Minibinder design against a fungal Arf GTPase activating protein

The target is an Arf GTPase activating protein from Fungi incertae sedis, possibly a single domain of it.

Target sequence: MSTRFQRTADKSLNQKHAKILKTCLDRLENKYCADCKKKDPRWASWNLGIFVCITCSGTHRSMGTHISRVKSVDLDTWTPEQVENMVLWGNTKANLYWEANLENKRPPER

Starting binder: NKYIEHYRKFFPLDEEYYKKEIKTQYKLLKKIEKNKKLSKKEKESKKRIVLRVIGFLLSLFALQ

Folding the sequences together gives this model.
């Protein structure tokens, strides 16, 4: 059973995280699904750092939790690490990294 | 590279496990192709998503 202090701290943290995620989604890069470019994605793969529409989130979910871990921006509770990863990456940075490697079929060795 | 270090927080360091998981994702590609309930366009869209993530995993575990 959680304490009153823990419940109050949880509510404050959740409100902070909701504001941060809203700010992320207000960025132009995140207005479109990272995969299919459908407008206004409300789901995210938090370990991959991308925002996706509900249809693409279903494909991500079928890949398994070790590969892509999806959450609803609106319906799920997020941890600080999950929110921080979305802030660090986002659709543009993640896609640039992935598209460079995909076009090359394998990373440069050097 | 600090960006890759952040990703690794969410991906176990067991490289052998992820190599086996990549093979499982190629099996998923075959399942998508065989799924008669999906249109040709839906198959292509789903397969592209799986292929993009495979590419990401390969680059994550093959980085210098």
């Amino acid at each position: 059973m959680s304490t009153r202090f823990q419940r109050t701290a949880d509510k404050s943290l959740n409100q902070k995280h909701a504001k941060i995620l809203k700010t992320c989604l207000d960025r132009l890069e995140n207005k479109y699904c990272a995969d299919c470019k459908k407008k206004d994605p409300r789901w995210a793969s938090w370990n991959l750092g991308i925002f996706v529409c509900i249809t693409c989130s279903g494909t991500h979910r079928s890949m398994g939790t070790h590969i892509s871990r999806v959450k609803s921006v609106d319906l799920d509770t997020w941890t600080p690490e999950q929110v921080e990863n979305m802030v660090l990456w986002g659709n543009t940075k993640a896609n640039l990294y992935w598209e460079a490697n995909l076009e090359n079929k394998r990373p440069p060795e050097r | 590279n600090k960006y890759i270090e952040h990703y690794r927080k969410f991906f176990p360091l067991d490289e052998e496990y992820y190599k086996k998981e990549i093979k499982t994702q190629y099996k998923l590609l075959k399942k998508i192709e065989k799924n008669k309930k999906l249109s040709k366009k839906e198959k292509e869209s789903k397969k592209r998503i799986v292929l993009r993530v495979i590419g990401f995993l390969l680059s994550l575990f093959a980085l210098q």

All structures and binding outcomes here are computed, and none has been tested by experiment.

Design 1. Y17S/S59R changes binder Y17 in helix 2, which lies against target H66, and S59 in helix 3, which meets target N101. It ranks far lower than the starting design, and no reliable complex emerges. Losing the ring or crowding N101 with a long arginine could be responsible.

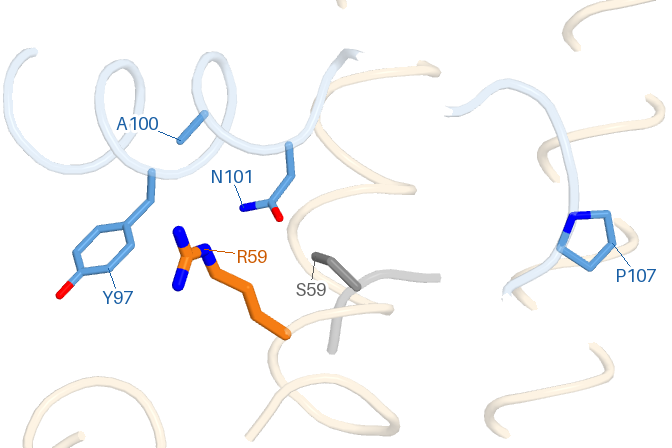
S59R near target Y97, A100, N101 and P107, with the old side chain gray, the new one orange and target residues blue. These views use one predicted model apiece and draw its polar contacts as dashes; some don't hold up in repeat predictions, and the text doesn't count them.

Design 2. R52S/L57M alters helix 3 of the starting binder. R52 forms a salt bridge with target D35, hydrogen bonds to N95 and rests on W98, while L57 touches target I67. Predicted binding is much worse, with no dependable placement. Serine cannot replace the salt bridge, a plausible cause, although the methionine may contribute.

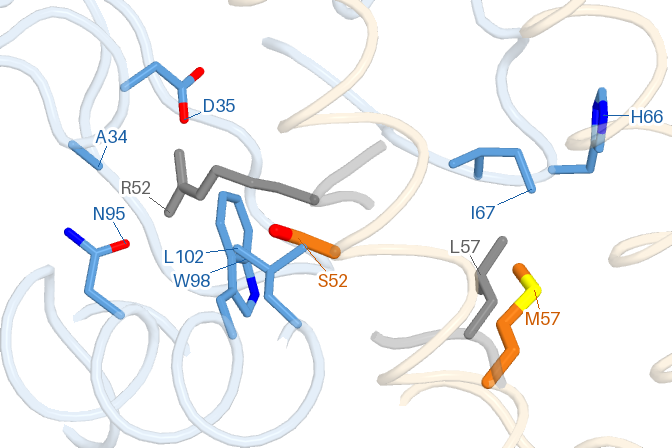
R52S/L57M with target D35, I67, N95 and W98.

Design 3. I4S/F10L replaces two helix 1 residues: I4 contacts target Y97, and F10 sits among target W46, N47, E81 and N85. The modelled interaction gets far weaker and the binder's position becomes uncertain. Both substitutions shrink a nonpolar surface, which probably loosens this helix's hold.

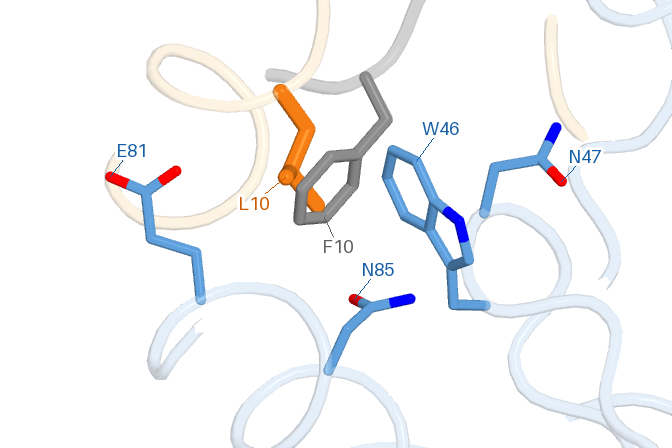
F10L beside target W46, N47, E81 and N85.

Design 4. V53Y/Q64S changes helix 3 residue V53, which lies against target M63 and W98, and the terminal Q64, which has no lasting contact. The design ranks lower than the start and lacks a trustworthy pose. Tyrosine may be too large for the valine's space, though it is not tested alone.

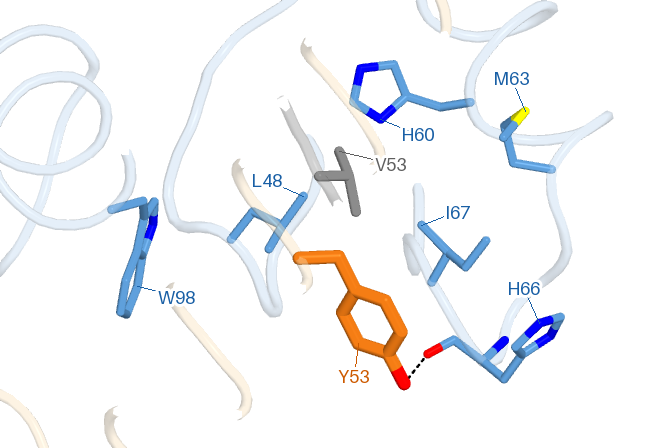
V53Y among target H60, M63, I67 and W98.

Design 5. Y3A/F11N removes the aromatic rings in the loops flanking helix 1. Binder Y3 covers target L88, W89 and K93, and F11 touches target L48 and I67. The result ranks far below the start, without a settled binding mode. Lost hydrophobic contact at either site could explain it.

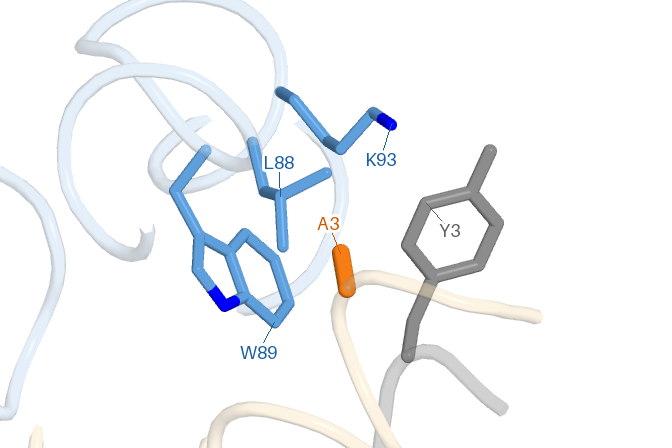
Y3A next to target L88, W89 and K93.

Design 6. L28G/F56Y changes L28 in helix 2, which touches target S62 and M63, and F56 in helix 3, which nestles against target L48, Y97 and W98. It is predicted to bind worse than the start. The pose shifts: Y56 hydrogen bonds to target D35 and meets L48, H60 and W98, while G28 makes no lasting contact. Binder E21 and Q25 also lose target I67 and M63, suggesting that the new hydrogen bond does not make up for a looser helix 2.

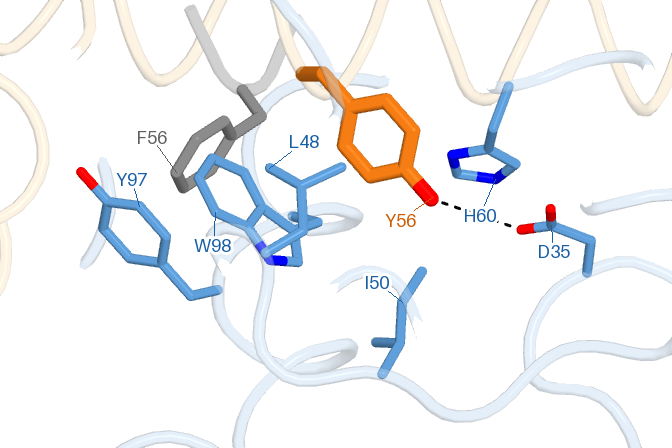
F56Y with target D35, L48, H60, Y97 and W98.

Design 7. Y17T/I49R replaces binder Y17, the neighbor of target H66, and I49 in helix 3, which fits among target D35, C56, T59, H60 and M63. The modelled interaction weakens sharply, leaving no credible pose. Even with an aspartate nearby, this enclosed site may not accommodate arginine, and the lost tyrosine could also matter.

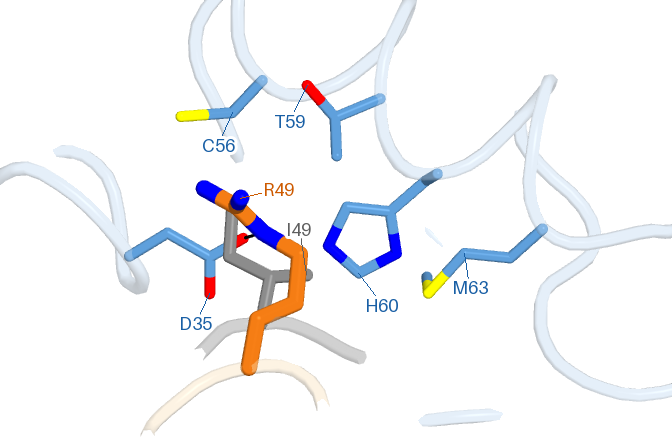
I49R among target D35, C56, T59, H60 and M63.

Design 8. Y17R/F56Y again changes the binder ring beside target H66, along with the one against target L48, Y97 and W98. It ranks far lower than the start, which remains the best design so far. The complex is too uncertain to interpret. Every Y17 replacement up to here fares badly, but each comes with a second substitution.

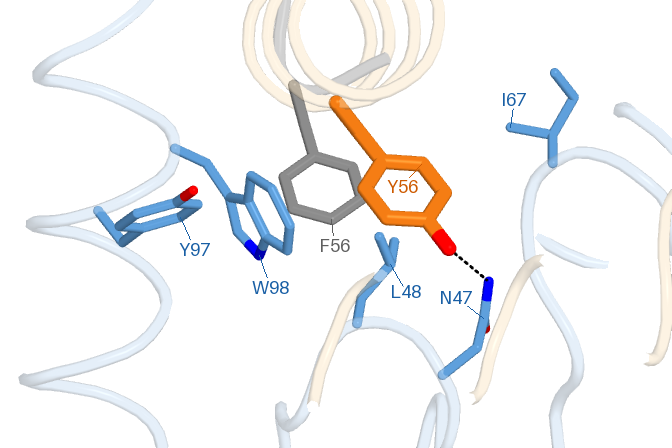
F56Y near target N47, L48, Y97 and W98.

Design 9. K23R/R52K swaps two basic residues. K23 in helix 2 has no persistent target contact, whereas R52 engages target D35, N95 and W98. This design is predicted to bind much better and becomes the best design so far, so both substitutions are carried forward. K52 keeps the D35 salt bridge and N95 hydrogen bond, adds a hydrogen bond to the target A34 backbone and reaches E99. R23 only grazes target P108 and E109. Binder N1 gains a hydrogen bond to target Y97, and binder Y7 trades its bond to the L48 backbone for bonds to N85 and the N47 backbone. The slimmer lysine may fit this acidic site better while keeping the charge, although its effect is not isolated.

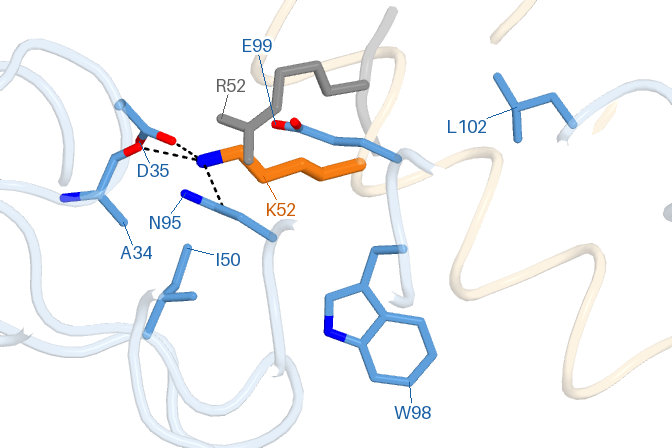
R52K with target A34, D35, N95, W98 and E99.

Design 10. L28D/G55S changes binder L28, now touching target M63, and G55 in helix 3, which just brushes target W98 and L102. It ranks lower than design 9. S55 contacts both residues and hydrogen bonds to the W98 backbone, but D28 disengages and binder E21 loses target I67. Aspartate is a poor partner for methionine, and that loss may outweigh the added bond.

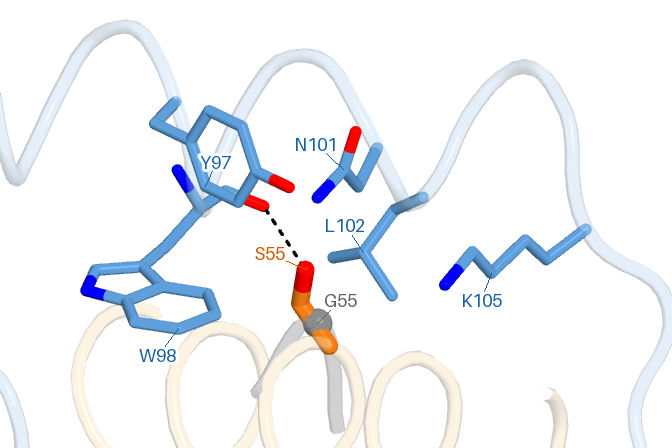
G55S beside target W98, N101 and L102.

Design 11. I4R/F56D puts charges where binder I4 meets target Y97 and W98, and where F56 meets target N47, L48 and W98. Predicted binding falls far below that of design 9, and no reliable pose is found. Burying charge against this largely hydrophobic surface is probably costly.

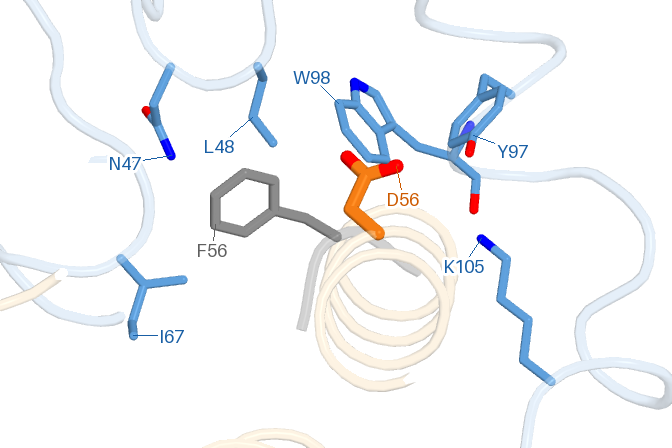
F56D, laid onto the earlier design's pose, with target N47, L48, Y97 and W98.

Design 12. L28W/G55W places tryptophans at the binder's contact with target M63 and at the glycine skimming target W98 and L102. The modelled interaction is much weaker than in design 9. W28 touches M63 and hydrogen bonds to its backbone, W55 meets target W98, L102 and K105, and binder L58 loses K105. These contacts do not explain so large a drop, though the bulky rings may strain the fit.

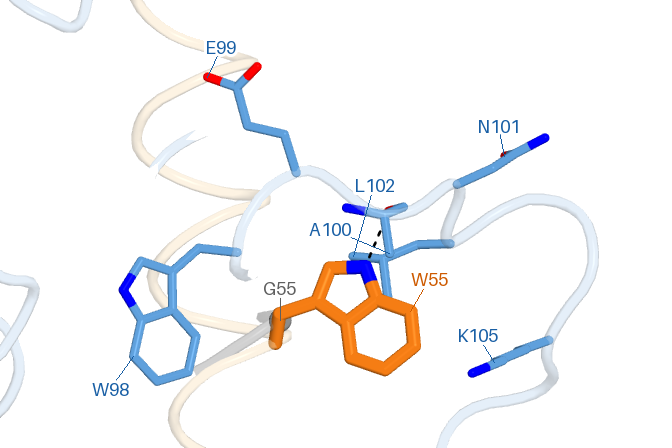
G55W near target W98, L102 and K105.

Design 13. G55E/L57I changes the helix 3 glycine near target W98 and L102, and the leucine against target I67. It ranks far lower than design 9, with no convincing placement. Glutamate may be too large and polar here, or the β-branched isoleucine may suit the helix less well than leucine.

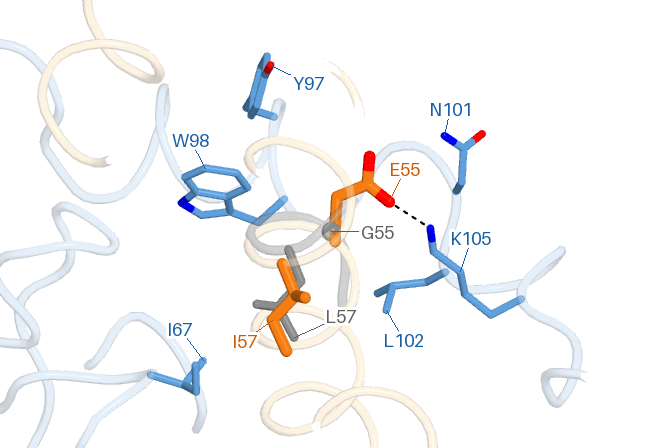
G55E/L57I with target I67, W98, L102 and K105.

Design 14. I49N/F56V alters binder I49, set against target D35, T59, H60 and M63, and F56, against target N47, L48 and W98. The design is predicted to bind far worse than design 9, and its docking is unresolved. One site turns polar and the other loses its ring, which likely undermines the hydrophobic face of helix 3.

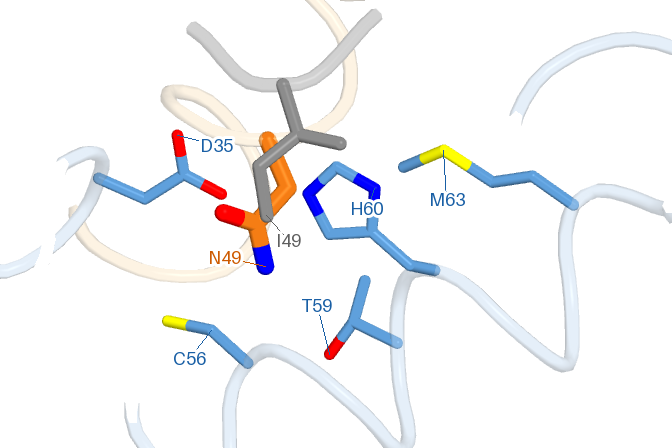
I49N among target D35, T59, H60 and M63.

Design 15. I4L/S45H changes binder I4, which touches target Y97 and W98, and S45 in helix 3, which has no regular target partner. It ranks higher than design 9 and becomes the best design so far, with both substitutions kept. L4 retains the aromatic neighbors, and H45 reaches target D35 and C36. Binder V53 moves from target I67 to M63, and Y17 loses a hydrogen bond to target H66. Binder R48 also no longer sits near the like-charged target K37. Added contact, reduced repulsion or leucine's helix preference could each contribute.

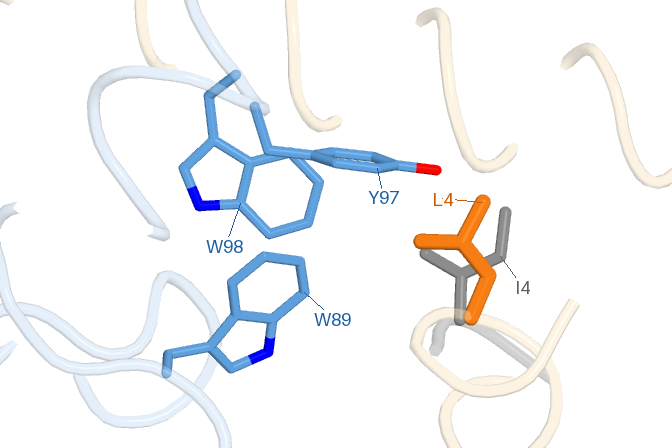
I4L beside target W89, Y97 and W98.

Design 16. Y3A/F56Y changes binder Y3, on target L88, W89 and K93, and F56, on target N47, L48 and W98. The modelled interaction gets weaker than in design 15. A3 still touches L88 and W89 but loses K93, while Y56 keeps its neighbors and hydrogen bonds to N47. Binder F10 loses a backbone hydrogen bond to target R69. As in design 6, a bond from the new hydroxyl brings no net gain, perhaps because of the accompanying side chain loss.

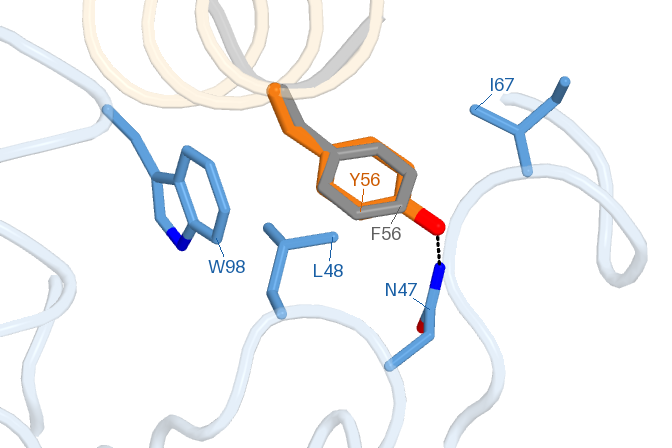
F56Y with target N47, L48, I67 and W98.

Design 15 is the best overall. It carries I4L/K23R/S45H/R52K, ranks far higher than the start and has a confidently predicted interface.

Final binder: NKYLEHYRKFFPLDEEYYKKEIRTQYKLLKKIEKNKKLSKKEKEHKKRIVLKVIGFLLSLFALQ

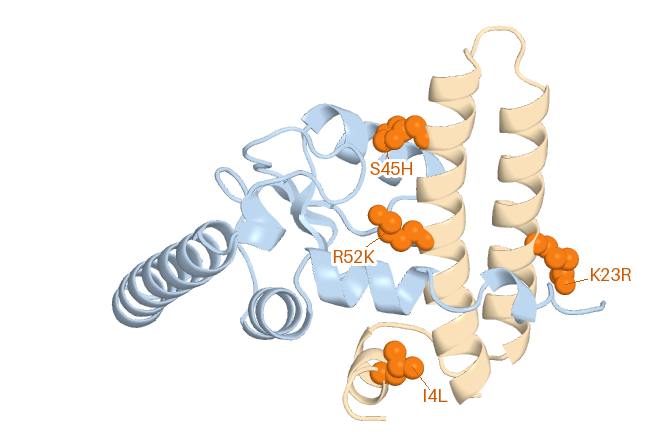
The final complex, with the target pale blue, the binder pale orange and side chains that differ from the start as orange spheres.

The predictions favor a hydrophobic face on binder helix 3: isoleucine at 49 against target T59, H60 and M63, a compact valine at 53 against M63, phenylalanine at 56 against L48 and W98, and leucine at 57 against I67. Beside it they favor a positive charge at 52, where the final lysine pairs with target D35 and E99 and hydrogen bonds to A34 and N95. Histidine at 45 extends this edge to target C36.

Around helix 1, they favor aromatics at binder 3, 10 and 11, covering target L88, W89, W46 and N47, and an aliphatic residue at 4 against Y97 and W98. Binder Y7, never varied, supplies hydrogen bonds to target N47, N85 and W89. In helix 2, the preferred designs keep L28 against target M63, and also Y17, although it has no steady contact in the final model.

The predictions argue against charged or polar replacements at binder 4, 49 and 56, serine at 52, a large ring at 28 or 53, and any of the tested replacements for G55. Extra hydrogen bonds do not guarantee a higher rank. Since every design changes two positions, these preferences remain inferences about the individual residues.